Chemistry at a HotDog Domain Surface: Working Through a Minibinder, One Mutation at a Time

How does a small protein hold on to a surface that offers a strand, parts of two helices and a run of positive charge, but no single deep greasy patch? That is the problem posed by this site on the HotDog ACOT-type domain-containing protein from Myxococcales bacterium. All the structures here are computed, and so is every verdict on binding; nothing has been measured.

The target sequence is: MDDVLKSLLKQGFERCHRHIIMYPDLNAQGRLFGGRLLEWIDIAVAGFVFDRTGTRDIVTVRFGEVIFEAPGEVNDVAEIWCRLMRIGGSSIQVEARVMVDPGADKRRHLICRSDVTFVHIGSDGRSTPWTEKMRQRALEVRS

The starting binder, a minibinder of 77 residues, is: DDVWVLPQAPDERGNRWQFIVAERDGRVRYSVRNLNSGSQASVDASDPRRAVIEHEGVRFRFRRLSPDEFEVTMTPR

On the target, the strand from R83 to I87 offers backbone groups for hydrogen bonding, with R83 and R86 adding positive charge. Around it lie K10 and Q11 in one helix, R135 and L139 in another, and a loop holding E140 and V141. The starting binder meets this strand with its own first strand: V3 and V5 form backbone-to-backbone hydrogen bonds with the target's I87 and M85. The binder's D2 makes a salt bridge with R86, W4 lies against R86, and V3 and V5 also touch L139 and L84. In the loop that follows, P7 contacts R83 and Q8 contacts Q11 and G12. Further along the binder, R33 and L35 rest against V141. Each mutation below is made on the best design so far and judged against it.

Is binding lost with Q8Y? Yes, in part: predicted binding declines, and the best design so far stays as it is. Q8 sits in the binder's loop after the first strand, where its side chain touches the target's Q11 and G12. With Y8 the model no longer places the binder reliably, so no new contacts can be read. A likely reason is size: a bulky aromatic ring may not fit where a slimmer polar side chain did.

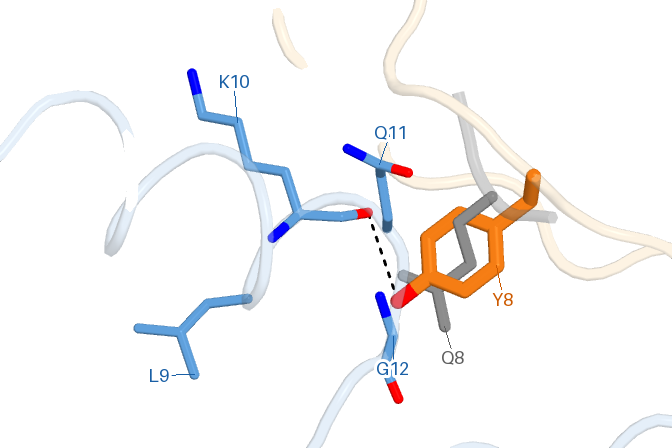
Close-up of Q8Y, with the old side chain in gray, the new one in orange and the target's L9, K10, Q11 and G12 in blue. Dashes in these pictures mark polar contacts in a single prediction; the description keeps to bonds found in a majority of the models.

State whether L35K is favourable or unfavourable for binding. Unfavourable, by prediction, so L35 is kept. This loop residue of the binder rests against the target's V141, one apolar side chain on another. K35 gives up that contact and instead forms a hydrogen bond from its side chain to the backbone of the target's R142. The new bond apparently doesn't repay the loss, perhaps because a charged lysine is a poor match for a valine.

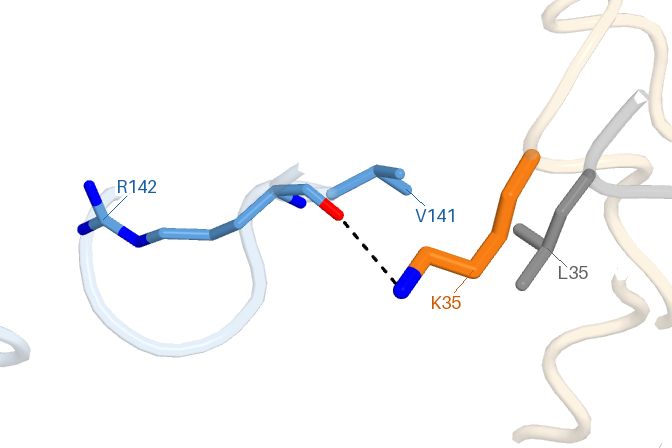
Close-up of L35K, with the target's V141 and R142 drawn.

Gain, loss or no change from D1S? No change to speak of in the prediction, and D1 stays. At the start of the binder's first strand, D1 only grazes the target's I87, G88, G89 and R135. S1 grazes nearly the same group, without I87. Removing a negative charge near R135 might have been expected to cost something, but contact this light probably leaves little to lose.

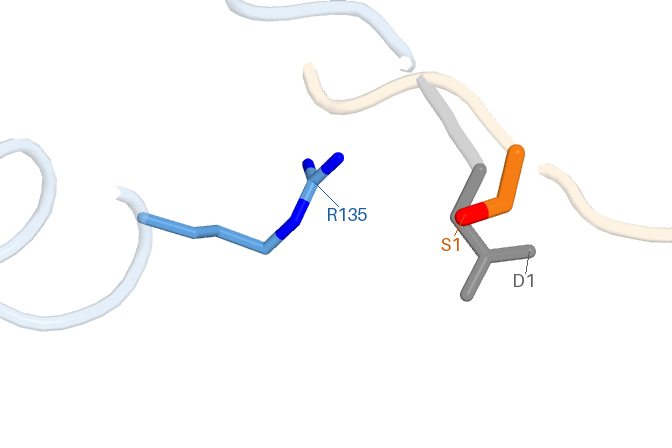
Close-up of D1S, with the target's R135 drawn.

Is this binder improved by P7S? It appears not; predicted binding worsens by a large margin, and P7 remains. The proline lies in the binder's loop just after the first strand, against the target's R83. With S7 the model finds no dependable placement for the binder. Serine is smaller and much more flexible in its backbone, so the loop may lose a shape that proline helps to hold.

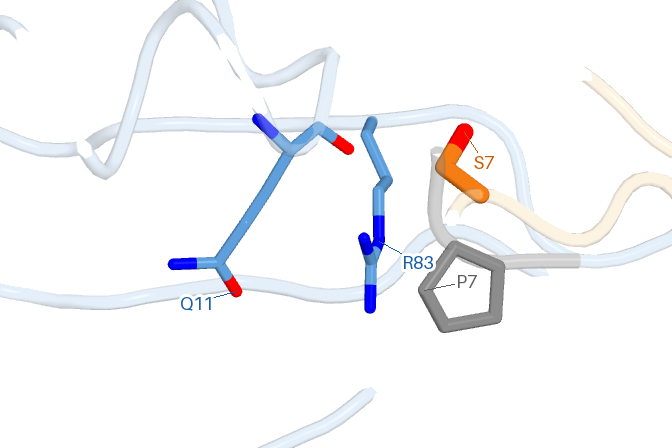
Close-up of P7S, with the target's Q11 and R83 drawn.

Is binding lost with R33K? No, it's about the same in the prediction, and R33 is retained. R33, on the binder's fourth strand, lies against the target's V141. K33 keeps the positive charge but has no lasting contact with the target. Since the outcome hardly moves, the arginine's touch on V141 seems to contribute little.

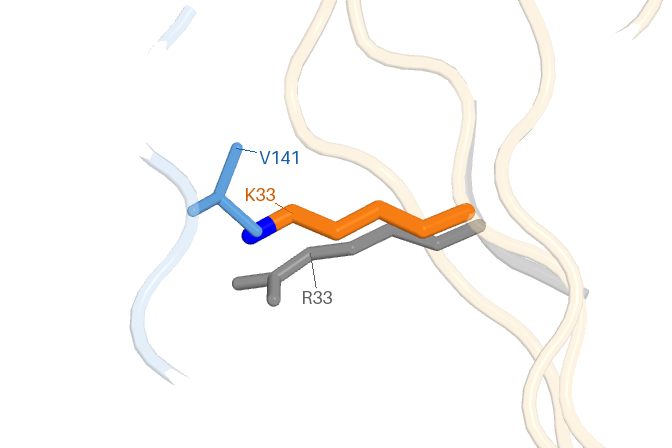
Close-up of R33K, with the target's V141 drawn.

State whether P10E is favourable or unfavourable for binding. Favourable, and by a large predicted margin: E10 is carried forward in a new best design. The binder's P10, on its second strand, has no lasting contact with the target. E10 forms a salt bridge with the target's K10, pairing opposite charges. Nearby, the backbone of the binder's V5 gains a hydrogen bond to R83, and Q8 gains a backbone-to-backbone one with Q11. The new charge pair is a plausible cause, though the loss of proline may also matter.

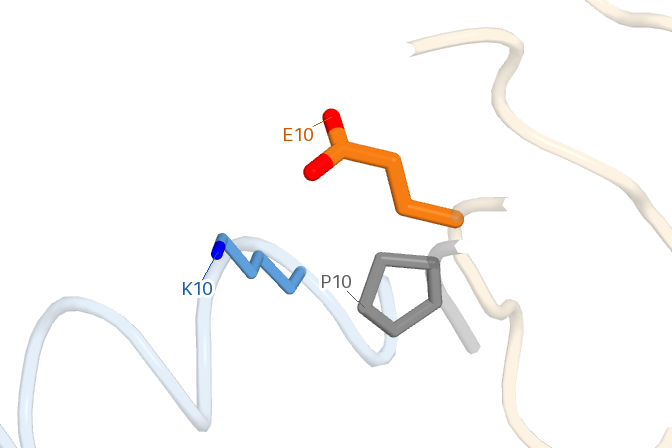
Close-up of P10E, with the target's K10 drawn.

Gain, loss or no change from Q8N? Gain: binding is predicted to be better, and N8 joins E10 in the best design so far. Q8 has a backbone-to-backbone hydrogen bond with the target's Q11, and its side chain touches Q11 and G12. N8 keeps the bond and the contact with Q11 but lets go of G12. The contacts alone, then, don't explain the gain. Asparagine carries the same amide on a shorter side chain, which may simply sit more easily in this loop.

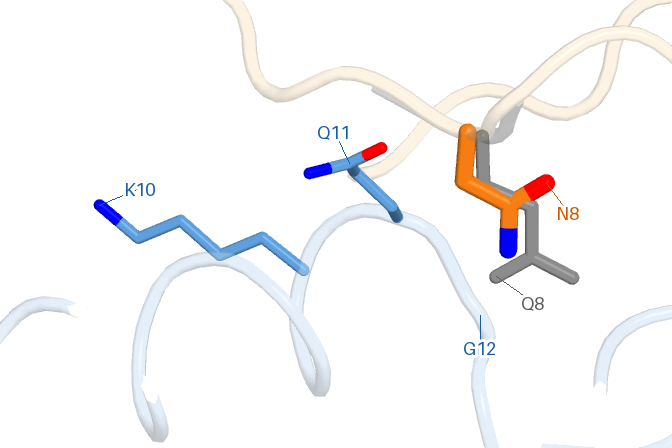
Close-up of Q8N, with the target's K10, Q11 and G12 drawn.

Is this binder improved by V3T? It appears not; the prediction is about level, and V3 stays. V3 is in the middle of the binder's first strand, bonded backbone to backbone with the target's I87 and resting against L139. T3 does both of these things too. Next to it, D1 exchanges a backbone hydrogen bond to R135 for a backbone-to-backbone one with G89. Threonine is close to valine in size and shape, which may be why so little changes.

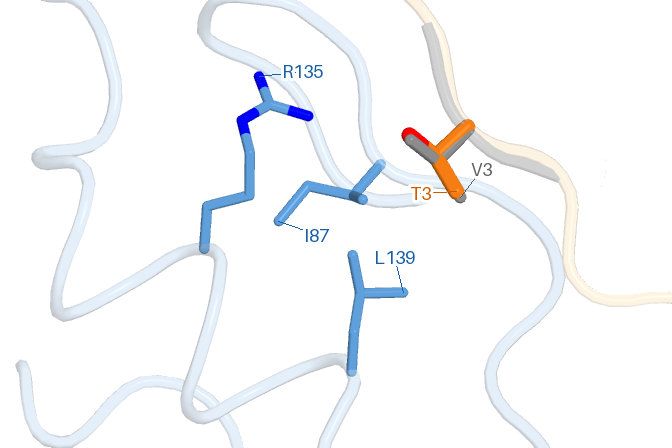
Close-up of V3T, with the target's I87, R135 and L139 drawn.

Is binding lost with D1P? No, it's preserved in the prediction, at about the same level, and D1 is kept. In the best design so far, the backbone of D1 has a hydrogen bond to the target's R135. P1 has that same bond. The acidic side chain disappears without a clear penalty, as it did with serine, which suggests that its charge does little work here.

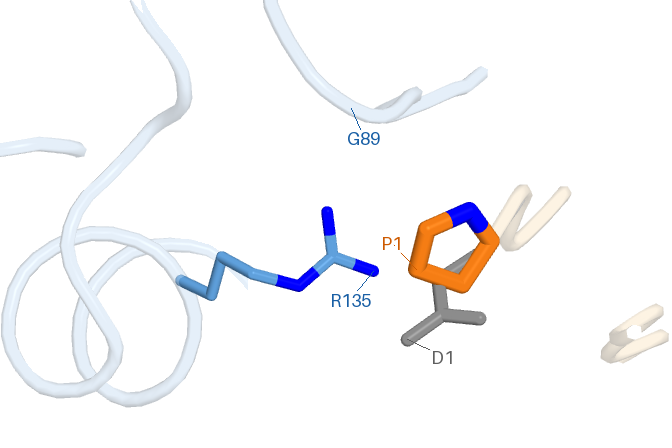
Close-up of D1P, with the target's G89 and R135 drawn.

State whether D1Q is favourable or unfavourable for binding. Neither; it looks neutral in the prediction, and D1 remains in place. This time the backbone hydrogen bond to the target's R135 does go, leaving Q1 with only slight contact with I87, G88, G89 and R135. The outcome still holds level, so that bond, at the very end of the binder's chain, is probably worth little.

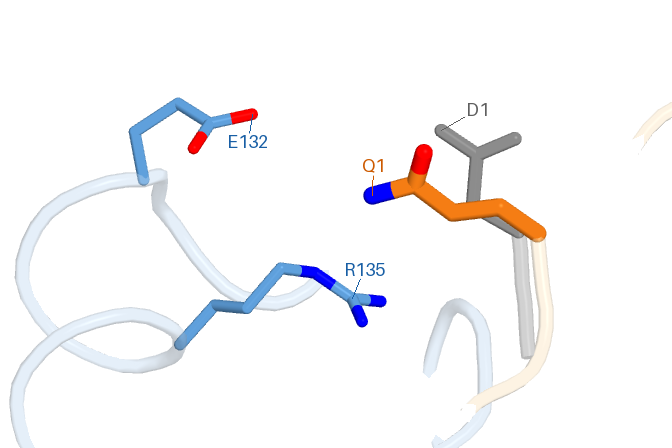
Close-up of D1Q, with the target's E132 and R135 drawn.

Gain, loss or no change from A9K? No real change is predicted, and A9 is retained. A9 starts the binder's second strand and comes only lightly near the target's K10. K9 does no more than that. Two lysines would be expected to repel each other if pressed together, but contact this slight probably lets the new side chain stay clear, finding neither a partner nor a clash.

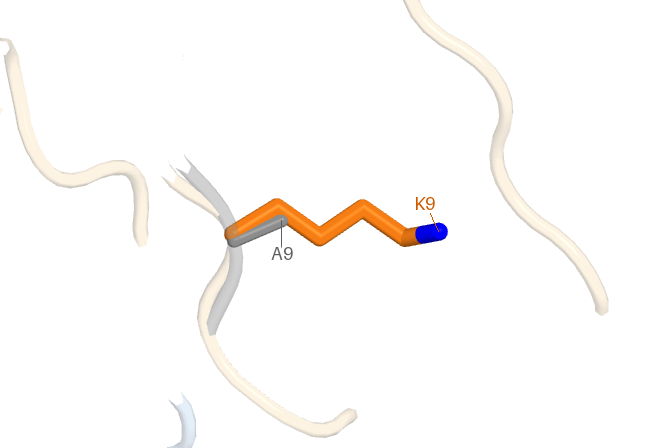
Close-up of A9K, where no target residue is close enough to be drawn.

Is this binder improved by P7Y? It appears not; predicted binding is far worse, and P7 stays. P7 touches the target's Q11 and R83, and Y7 touches both of them and G12 as well. Around it, however, V5 loses its backbone hydrogen bond to R83, and N8 loses both its backbone-to-backbone bond and its side-chain contact with Q11. D1 gains a bond with G89, which doesn't make up for this. As with serine, a likely reason is that the loop needs proline's stiffness more than it needs extra surface.

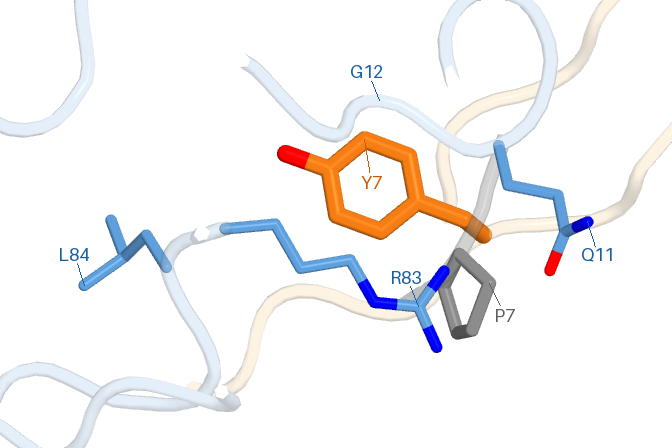
Close-up of P7Y, with the target's Q11, G12, R83 and L84 drawn.

Is binding lost with V3P? Largely, yes: a steep decline is predicted, and V3 is kept. V3 joins the binder's first strand to the target through its backbone bond with I87, and its side chain meets L139. With P3 the binder has no dependable placement. Proline lacks the backbone N–H found in other residues and bends poorly into a strand, so it probably disrupts the pairing here, whereas threonine left it intact.

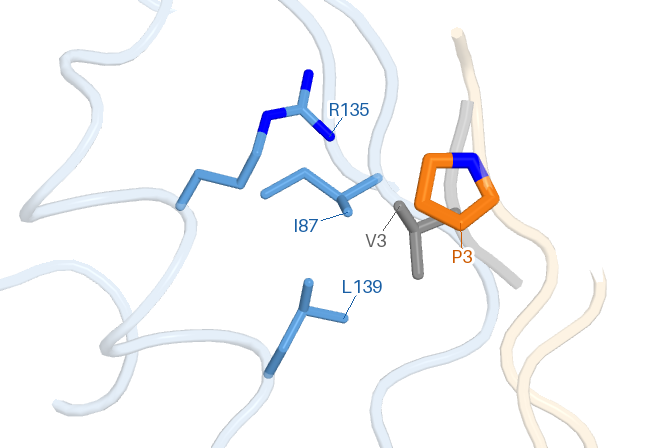
Close-up of V3P, with the target's I87, R135 and L139 drawn.

State whether Q18R is favourable or unfavourable for binding. Favourable, by prediction: R18 is carried forward, alongside E10 and N8. On the binder's third strand, Q18 makes only light contact with the target's V141. R18 lies firmly against V141, and its side chain forms a hydrogen bond to the backbone of L139. Arginine's greater length and hydrogen-bonding end plausibly let it do both at once.

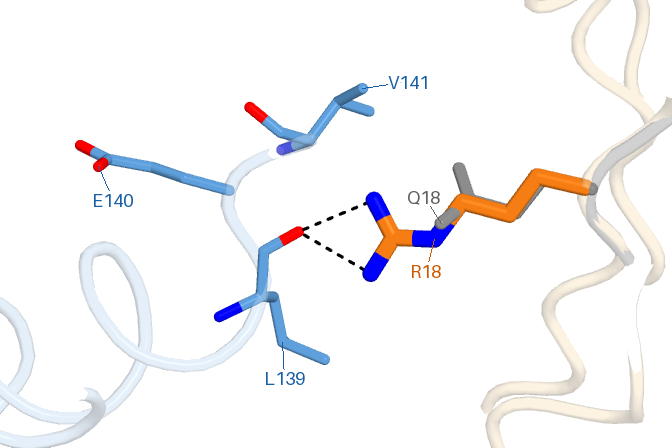
Close-up of Q18R, with the target's L139, E140 and V141 drawn.

Gain, loss or no change from V3I? No change worth the name in the prediction, so V3 remains. I3 keeps the backbone pairing with the target's I87 and the contact with L139. Isoleucine adds one carbon to valine's shape, and this apparently neither crowds the site nor brings a benefit. Valine, threonine and isoleucine are all branched close to the backbone, a form that suits strands.

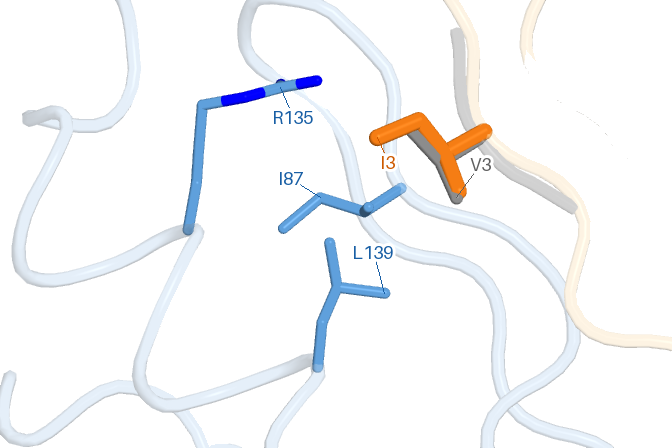
Close-up of V3I, with the target's I87, R135 and L139 drawn.

Is this binder improved by R18W? It appears not; predicted binding worsens, and R18 is retained. W18 still rests against the target's V141, but the hydrogen bond to the backbone of L139 is gone, and the binder's L35 loses its own contact with V141. A large aromatic ring offers plenty of surface, yet it probably can't replace the polar bond that arginine makes.

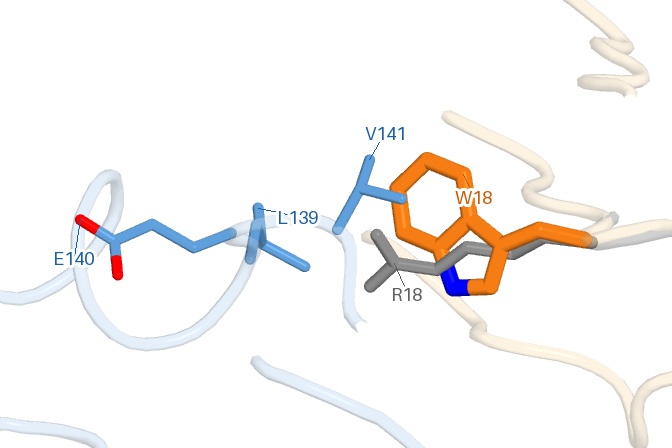
Close-up of R18W, with the target's L139, E140 and V141 drawn.

Is binding lost with R18I? Yes, binding is predicted to decline sharply, and R18 stays. The pattern of contacts matches that of tryptophan: I18 touches V141, the hydrogen bond to L139 disappears, and L35 comes away from V141. The lost polar bond is again a reasonable explanation, although the contacts don't show why isoleucine fares even worse than tryptophan.

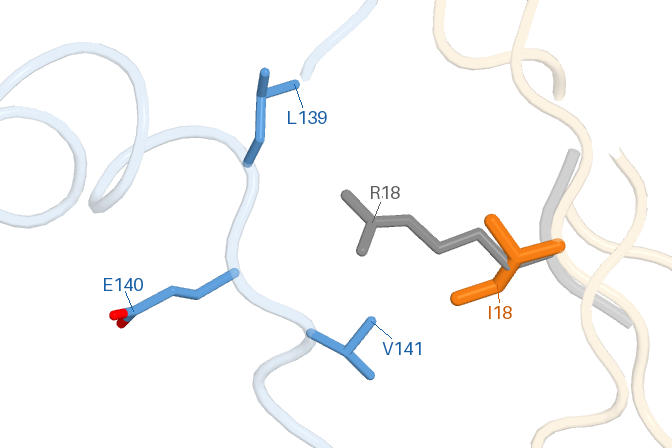
Close-up of R18I, with the target's L139, E140 and V141 drawn.

State whether L6E is favourable or unfavourable for binding. Strongly unfavourable, by prediction, and L6 is kept. L6 is in the binder's loop, where it has only slight contact with the target's R83. An acid beside an arginine might look promising, yet with E6 the binder has no dependable placement. The contacts don't explain so large a loss. Perhaps the apolar leucine matters more to the binder's own fold than to the target.

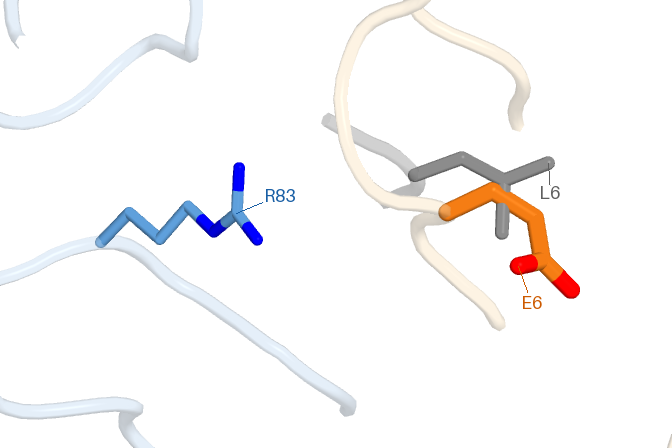
Close-up of L6E, with the target's R83 drawn.

Gain, loss or no change from D68E? No clear change is predicted, and D68 remains. This residue lies in a loop of the binder and has no lasting contact with the target, before or after the mutation. Glutamate has the same charge as aspartate and is only one carbon longer, so a level outcome is what one would expect.

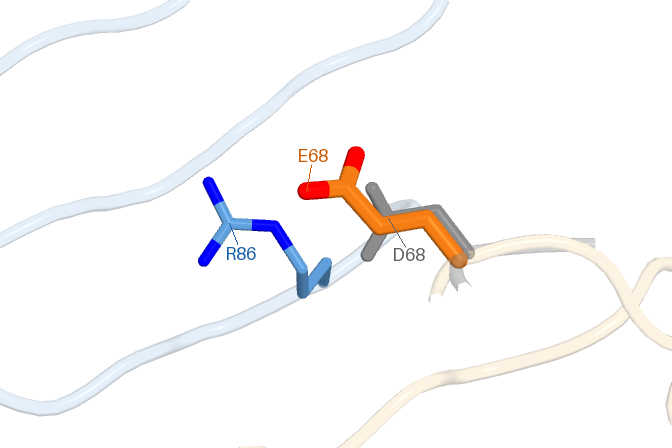
Close-up of D68E, with the target's R86 drawn.

The overall best is therefore the starting binder with P10E + Q8N + Q18R, predicted to be far better than the start: DDVWVLPNAEDERGNRWRFIVAERDGRVRYSVRNLNSGSQASVDASDPRRAVIEHEGVRFRFRRLSPDEFEVTMTPR

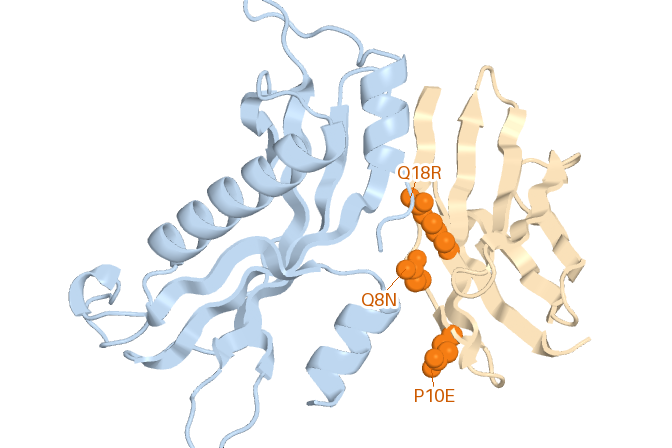
The whole final complex, with the target in pale blue, the binder in pale orange and the side chains that differ from the start shown as orange spheres.

What does this target want from a binder? First, the predictions favor a strand that pairs with the target's strand from R83 to I87. The binder's positions 3 and 5 carry that pairing. At position 3, valine, threonine and isoleucine serve about equally well, while proline is to be avoided. D2 and W4, which meet R86, and V5, which meets L84, belong to the same strand, but they were never varied, so their worth is assumed from their contacts alone.

Second, the loop after that strand appears sensitive. Proline is favored at position 7, where both a small flexible residue and a large aromatic one do far worse. Leucine is favored over glutamate at position 6. At position 8, a short amide does best: asparagine is preferred to glutamine, and tyrosine did worse than glutamine when tried in the starting design.

Third, the target's K10 seems to reward a negative charge opposite it. Glutamate at position 10 brings one of the large predicted gains, though with only proline for comparison, the benefit of adding the acid can't be separated from that of removing the proline.

Fourth, the stretch from L139 to V141 favors a side chain that is both long and polar at position 18. Arginine reaches the backbone of L139 while lying along V141; tryptophan and isoleucine keep only the second contact and do worse. Beside it, position 35 favors apolar leucine over lysine.

Elsewhere there is freedom. Position 1 tolerates aspartate, serine, proline and glutamine, and the single swaps tried at positions 9, 33 and 68 make little predicted difference. The broader lesson is that more contact isn't always better: a mutation that adds a touch but disturbs the backbone pairing or the loop is predicted to cost more than it brings.